Engineer: The target is a HEPN domain-containing protein from Halocatena: MDVCMPDSPSPPDPVIELELAYDALNEADVLRKQGGDRGAISRLYYACFHAAQAVLYDRGFDPQTHGTAIRWFGQEVVVPGDASEAAGSFFNEMYDLRTEADYKPPPTANVEALYVRTEVFIDDMAALLGADADTGEE

The starting binder is an antibody Fv, numbered sequentially along each chain: VH: EVQLVESGGGLVQPGGSLRLSCAASGFTSTIFYDTWVRQAPGKGLEWVSVIYFNGRTYYADSVKGRFTISRHNSKNTLFLQMNSLRAEDTAVYYCARTDLRKGNTVWGQGTTVTVSS VL: DIQMTQSPSSLSASVGDRVTITCRASQSIYTLLNWYQQKPGKAPKLLIFAATRLQTGAPSRFSGSGSGTDFTLTISSLQPEDFATYYCQQTSSSSPRTFGQGTKLEIK

Structure prediction before any mutation:
Amino acid sequence: MDVCMPDSPSPPDPVIELELAYDALNEADVLRKQGGDRGAISRLYYACFHAAQAVLYDRGFDPQTHGTAIRWFGQEVVVPGDASEAAGSFFNEMYDLRTEADYKPPPTANVEALYVRTEVFIDDMAALLGADADTGEE
Amino acid sequence: EVQLVESGGGLVQPGGSLRLSCAASGFTSTIFYDTWVRQAPGKGLEWVSVIYFNGRTYYADSVKGRFTISRHNSKNTLFLQMNSLRAEDTAVYYCARTDLRKGNTVWGQGTTVTVSS
Amino acid sequence: DIQMTQSPSSLSASVGDRVTITCRASQSIYTLLNWYQQKPGKAPKLLIFAATRLQTGAPSRFSGSGSGTDFTLTISSLQPEDFATYYCQQTSSSSPRTFGQGTKLEIK
């Protein structure tokens, strides 16, 4: 079951989406330090989502659901080898954790570790945006 | 210590051209965008142009087709090529760098462009 | 384009006062908003980024709040050195990254 899609600025813009990813990461940091683990997990998922969407937008894809975003990330970013299988699995893991946080007692996940993994995920997506520009400099 | 230093301002006639430079030093982040912002005498701040770490560029409508932002990555230098200058382009021009991770922004000191017959 | 409307355009206040300046975006910009202080003859100086985050080295009497379309800069206890013009800027759109018109703060 898909959760509500967050609003993104129109038209689709890869670098604005990347900014939204870092903003969500920073909000998660505030929430986790205040003991708000459910809120922090939600923000960490949206950080991953916005980062993945930034790469998808850069490649001409505009997913309309969370499920489509996860599938297209796998097909268009992971399968070509631009992101690792671990990155694809993490994006899906964060979607599942976000969904579970809505319906379960406090999560057992290590929010500190998830924060660090999310930061790496976003940085990797930012690097993909930079690498595409370098390829075009010839 | 991070620093931005603008140069290249001066007096130019309407219809002329000028190239502004902004030298960046001390920055360690690779995920950023650079901005030109101008301020006409006695007026507010006006955004002019931006270039992202990935090379994407955007322009205010008032300068589209006349101004070109660019960056030499190896020299860590930002440029604004200004063509077909008009009297209303008269301003102090600032460069600024914003870190996408933290959102913090560093400004240069400004360089003055005067477009006058 | 996203229009940024600041209010008031100017105000006078006394040292020690609590001062509030507002900024409204014509559409949602989430938390992608910066506040700047500019003194005459000087470059603007970042005070607040991402709507609420205090820039390193900025005085703790400055705070920002809001998300979506309505944003506020607050000075909790005005000091003489806070006499300046204040600008908001939306950063949610690659082009344009519009500024508000500015608020001139005068010390009585």

How does it sit?

Analyst: It lies across a largely helical surface. VH covers target Val15, Leu18, Tyr22 and Ala126, while VL reaches Leu20 and the N-terminal loop. Both chains contact target Glu19. All structures and binding effects here are computed estimates, untested by experiment.

Engineer: Take VH p.Ile31Asp with VH p.Leu100Asp. Ile31 in CDR-H1 rests on target Tyr22 and Ala126, and Leu100 in CDR-H3 on Leu18 and Glu19. Better or worse?

Analyst: Predicted binding is far worse, with no reliable pose. Burying carboxylates on a hydrophobic patch beside target Glu19 is probably costly, though the edits' effects cannot be separated.

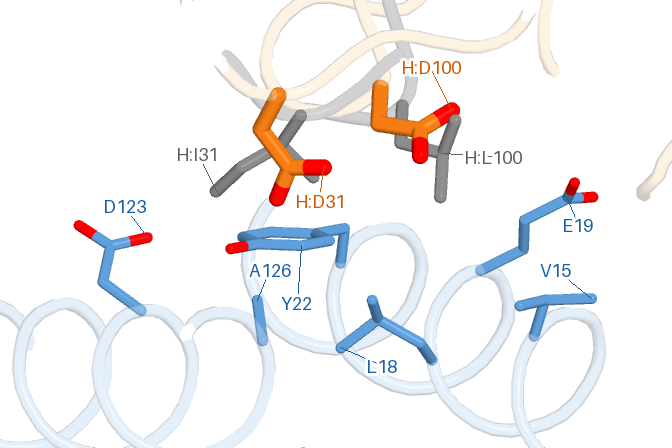
VH p.Ile31Asp and p.Leu100Asp on the reference pose near target Leu18, Glu19 and Tyr22, with old side chains gray, new ones orange and target residues blue. The close-ups each come from a single predicted structure, whose polar contacts are dashed; a bond that most other predictions lack is treated as absent in the text.

Engineer: VH Arg101 touches target Tyr22, salt-bridges Asp123 and hydrogen-bonds Asn26 through its backbone. VL Leu32 contacts target Leu20. How do VH p.Arg101Gly and VL p.Leu32Asp together affect the favourability of binding?

Analyst: It falls sharply in the model, and the pose becomes uncertain. Losing the salt bridge or placing charge against leucine could each contribute.

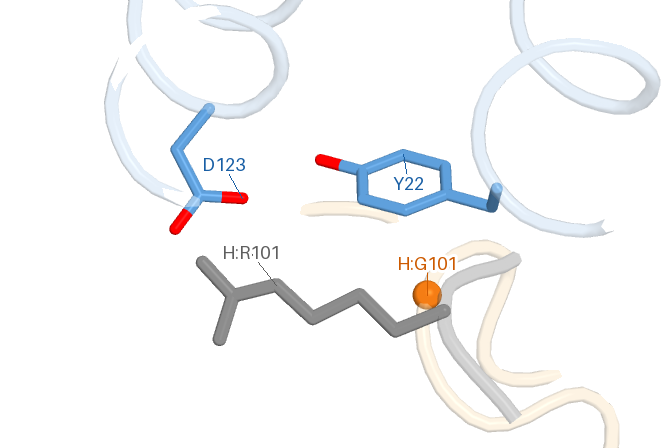
VH p.Arg101Gly on the reference pose near target Tyr22 and Asp123.

Engineer: VL Arg97 in CDR-L3 salt-bridges target Glu19. Does p.Arg97Tyr leave affinity intact?

Analyst: No, predicted affinity drops steeply. Tyrosine contacts target Ile16 instead, and VH Tyr52 also loses its hydrogen bond to Glu19. The ring may leave that acid poorly accommodated.

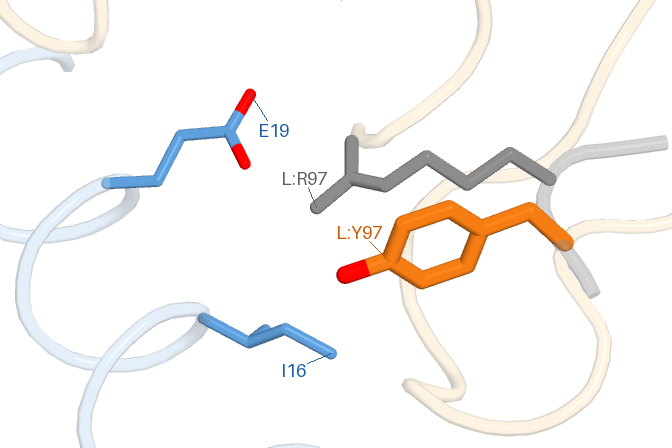
VL p.Arg97Tyr with target Ile16 and Glu19.

Engineer: VL Ser93 only grazes target Ile16. Is the p.Ser93Asp variant worth ordering over the reference?

Analyst: It is expected to bind about the same, so the reference stays. Aspartate is equally peripheral, which probably explains the tolerance.

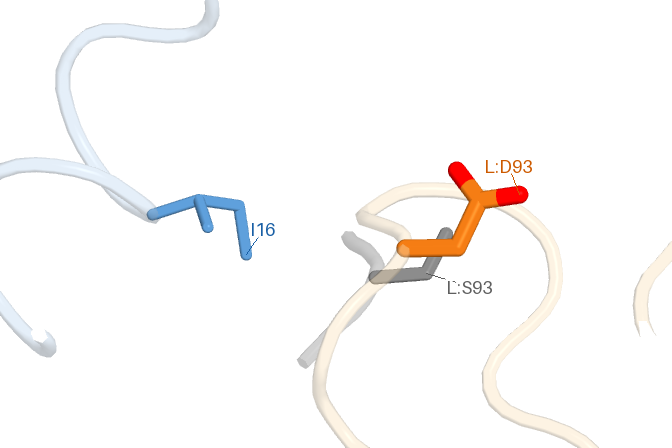
VL p.Ser93Asp with target Ile16.

Engineer: VH Tyr52 in CDR-H2 lies against target Val15 and hydrogen-bonds Glu19. What does p.Tyr52Lys do to the energetics?

Analyst: Computed binding becomes much less favourable, without a dependable pose. Lysine could pair with the acid, but likely covers valine poorly.

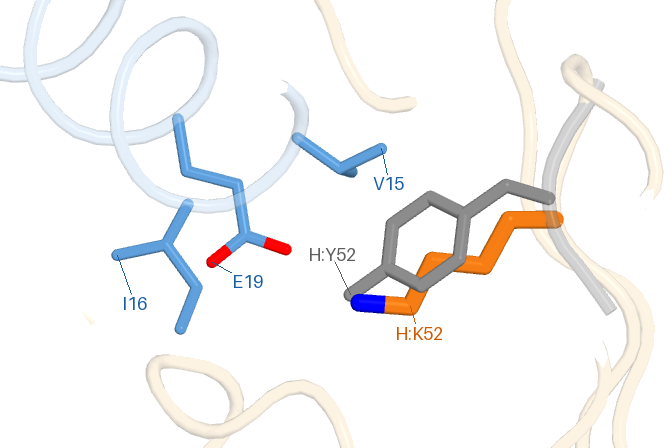
VH p.Tyr52Lys with target Val15, Ile16 and Glu19.

Engineer: Does affinity survive VH p.Tyr52Arg, replacing those same contacts?

Analyst: No, it is predicted to fall heavily, again with no settled pose. A positive charge apparently cannot replace the ring.

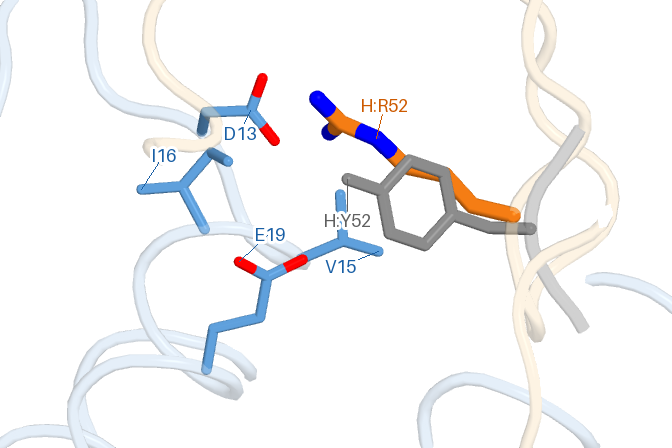
VH p.Tyr52Arg on the reference pose near target Val15, Ile16 and Glu19.

Engineer: And VH p.Tyr52Trp at that site, better or worse?

Analyst: Better; modelled binding improves, and this becomes the reference. Tryptophan spans target Val15 and Ile16, and VH Leu100 gains target Tyr22. The hydrogen bond to Glu19 disappears, as does VL Arg97's salt bridge, so broader hydrophobic packing seems to outweigh both here.

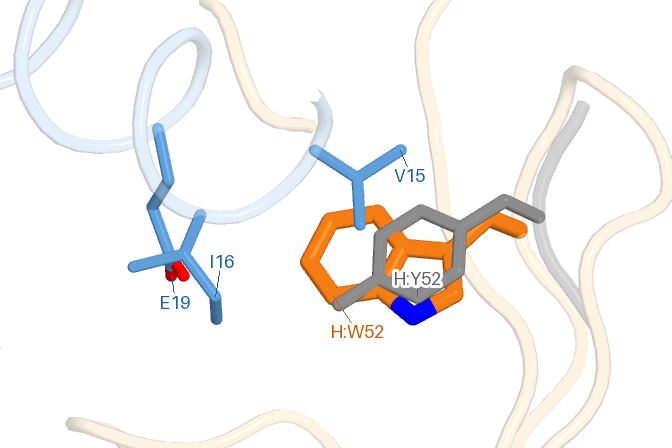
VH p.Tyr52Trp with target Val15, Ile16 and Glu19.

Engineer: VH Tyr33 in CDR-H1 just brushes target Glu19. How does p.Tyr33Trp change favourability?

Analyst: It goes down in the prediction. Tryptophan presses on Glu19, while VH Phe53 loses target Ala126 and Gly130, and VH Arg56 loses target Pro14. The added bulk may displace CDR-H2.

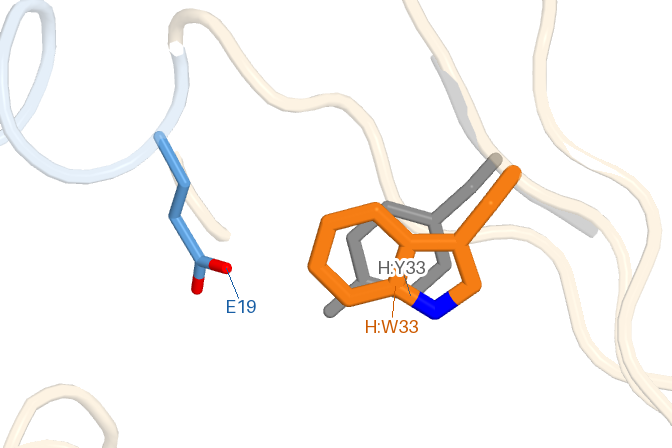
VH p.Tyr33Trp with target Glu19.

Engineer: At the start, VH Ile31 contacts target Tyr22 and Ala126, and VH Phe53 covers Leu18, Ala126, Leu129 and Gly130. Is affinity intact with p.Ile31Gly plus p.Phe53Ala?

Analyst: No, the expected loss is large, and no convincing pose emerges. Together the edits probably uncover the hydrophobic patch spanning these helices.

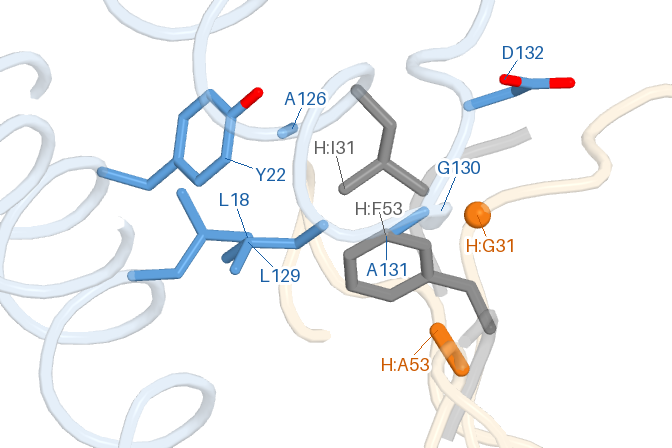
VH p.Ile31Gly and p.Phe53Ala with target Leu18, Tyr22, Ala126 and Leu129.

Engineer: VL Ser94 in CDR-L3 hydrogen-bonds target Asp13. Does p.Ser94Leu bind better or worse?

Analyst: Far worse, by prediction. Leucine contacts Asp13 and Ile16 but cannot supply the hydrogen bond, and VH Trp52 loses target Ile16. It may both crowd the tryptophan and shield the acid from water.

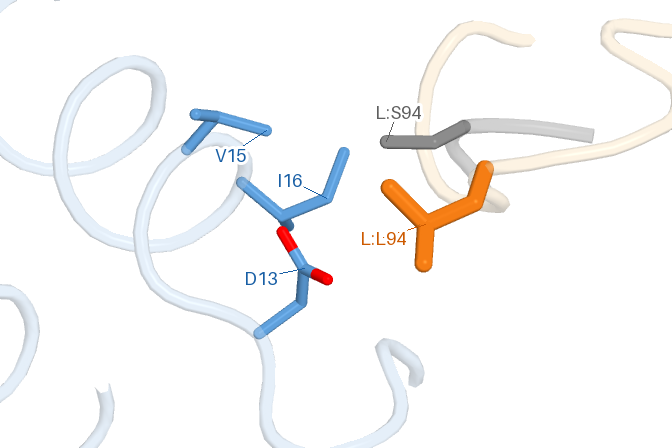
VL p.Ser94Leu with target Asp13, Val15 and Ile16.

Engineer: How favourable is binding with VL p.Ser94Gly in place of that serine?

Analyst: Less favourable in the model. Glycine hardly reaches target Asp13 or Ile16. As with leucine, VL Arg97 regains target Glu19 without rescuing the variant, suggesting that serine's hydroxyl matters.

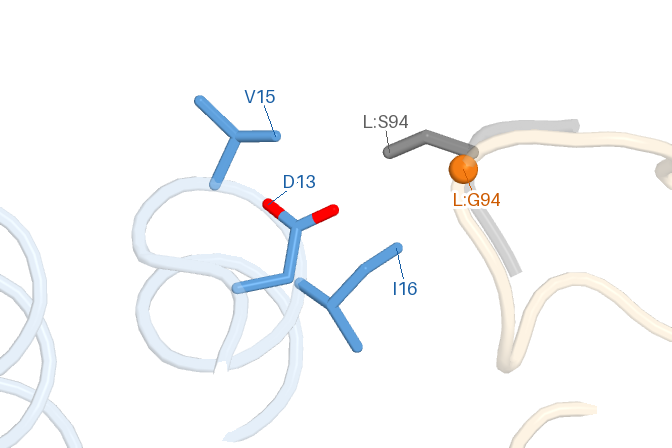
VL p.Ser94Gly with target Asp13, Val15 and Ile16.

Engineer: VH Trp52 covers target Val15 and Ile16. Does p.Trp52Ile preserve affinity?

Analyst: No, computed affinity drops. Isoleucine holds only Val15, and VH Phe53 loses target Ala126. Hydrophobicity alone seems insufficient without the ring's breadth.

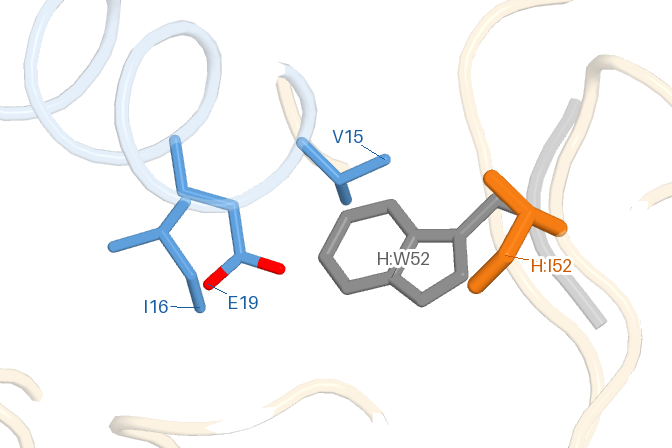
VH p.Trp52Ile with target Val15, Ile16 and Glu19.

Engineer: In the reference, VH Tyr33 skims target Glu19, and VL Arg97 skims Ile16 and Glu19. Should I order VH p.Tyr33Lys with VL p.Arg97Ile?

Analyst: Predicted binding is about the same, so the reference stands. Lysine salt-bridges Glu19, isoleucine makes no lasting target contact, and VH Leu100 loses target Leu18. The positive charge beside Glu19 may simply have switched chains.

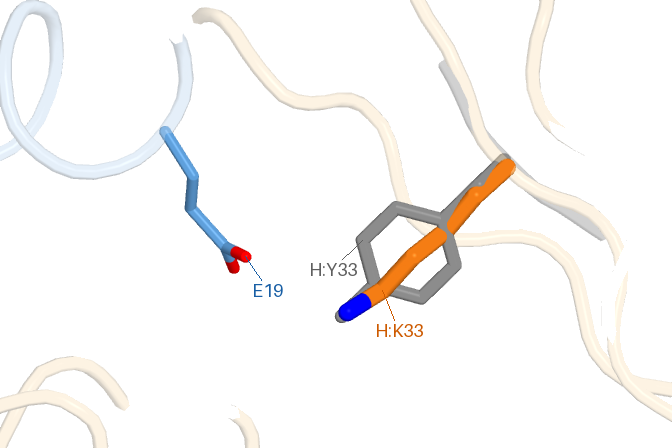
VH p.Tyr33Lys with target Glu19.

Engineer: VH Trp52 lies on target Val15 and Ile16, while VL Ser92 barely reaches Pro9 and Ile16. How do VH p.Trp52Tyr and VL p.Ser92Asp affect the energetics?

Analyst: Modelled favourability goes down. Tyrosine recovers its bond to target Glu19 but gives up Ile16, and aspartate adds little contact. That fits the earlier preference for tryptophan, leaving aspartate's share unclear.

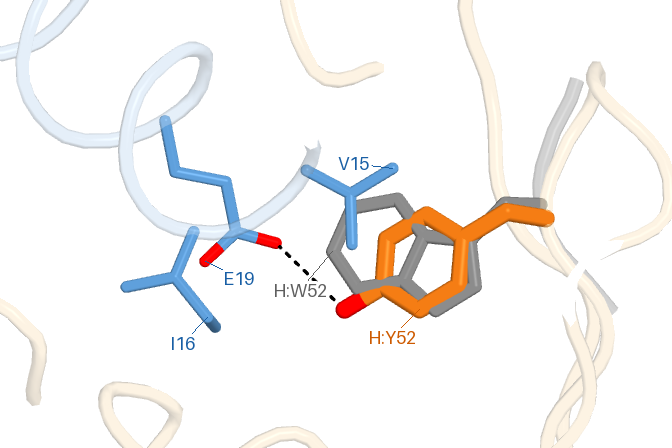
VH p.Trp52Tyr with target Val15, Ile16 and Glu19.

Engineer: VH Arg101 now salt-bridges target Glu119 and Asp123, besides contacting Tyr22 and Asn26. Does p.Arg101Tyr leave affinity intact?

Analyst: No, it is expected to drop. Tyrosine keeps the packing and backbone bond, and hydrogen-bonds Glu119, but both salt bridges go. This acidic pair probably favors a positive partner.

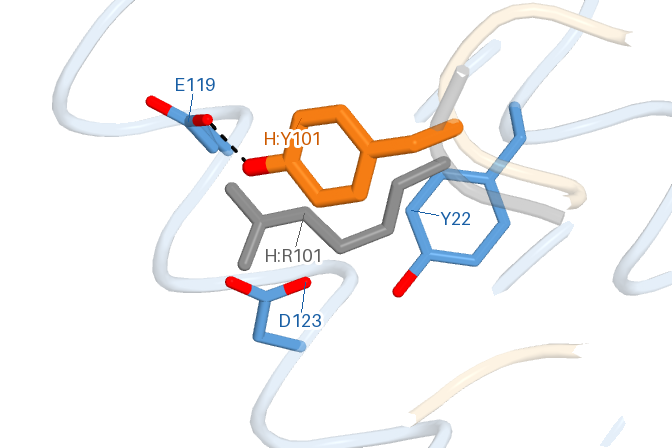
VH p.Arg101Tyr with target Tyr22, Glu119 and Asp123.

Engineer: VH Asn54 sits loosely near target Val15 and Leu129 through Asp132, and VL Ser92 near Pro9 and Ile16. Is VH p.Asn54Met with VL p.Ser92Trp better or worse?

Analyst: Better; predicted binding improves, making this the reference. Methionine settles against target Val15, Leu129 and Ala133. Tryptophan lies along target Asp7, Ser8 and Pro9 and reaches Leu20, although VH Trp52 loses target Ile16. Both plausibly fill underused space, but neither edit is assessed alone.

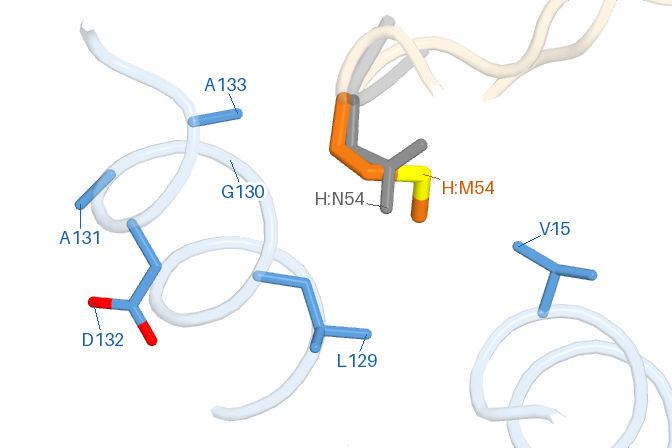
VH p.Asn54Met with target Val15, Leu129 and Ala133.

Engineer: Which design is best overall?

Analyst: That one, carrying VH p.Tyr52Trp, VH p.Asn54Met and VL p.Ser92Trp. It has a confidently modelled interface and is predicted to bind far better than the start: VH: EVQLVESGGGLVQPGGSLRLSCAASGFTSTIFYDTWVRQAPGKGLEWVSVIWFMGRTYYADSVKGRFTISRHNSKNTLFLQMNSLRAEDTAVYYCARTDLRKGNTVWGQGTTVTVSS VL: DIQMTQSPSSLSASVGDRVTITCRASQSIYTLLNWYQQKPGKAPKLLIFAATRLQTGAPSRFSGSGSGTDFTLTISSLQPEDFATYYCQQTWSSSPRTFGQGTKLEIK

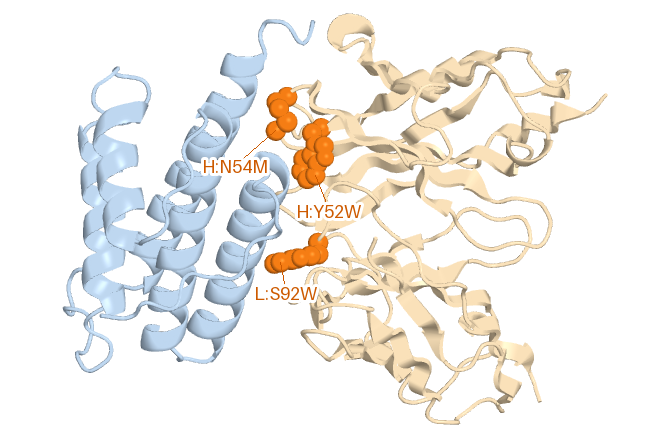
The final complex, with the target pale blue, the binder pale orange and side chains that differ from the start as orange spheres.

Engineer: What does this target want from a binder?

Analyst: The predictions favor hydrophobic coverage with well-placed polar partners. VH Ile31, Phe53 and Leu100 cover the patch around target Leu18, Tyr22 and Ala126, and VL Leu32 meets target Leu20. VH position 52 prefers a broad aromatic over target Val15. VH Met54 and VL Trp92, supported only as a pair, extend the packing.

Among polar contacts, the models favor VH Arg101 by target Asp123 and a small hydrogen-bond donor, VL Ser94, by target Asp13. Target Glu19 pairs with VL Arg97 in the final design, though that salt bridge comes and goes.

They disfavor charging or stripping the hydrophobic contacts, and placing tryptophan at VH 33, leucine or glycine at VL 94, or tyrosine at VL 97.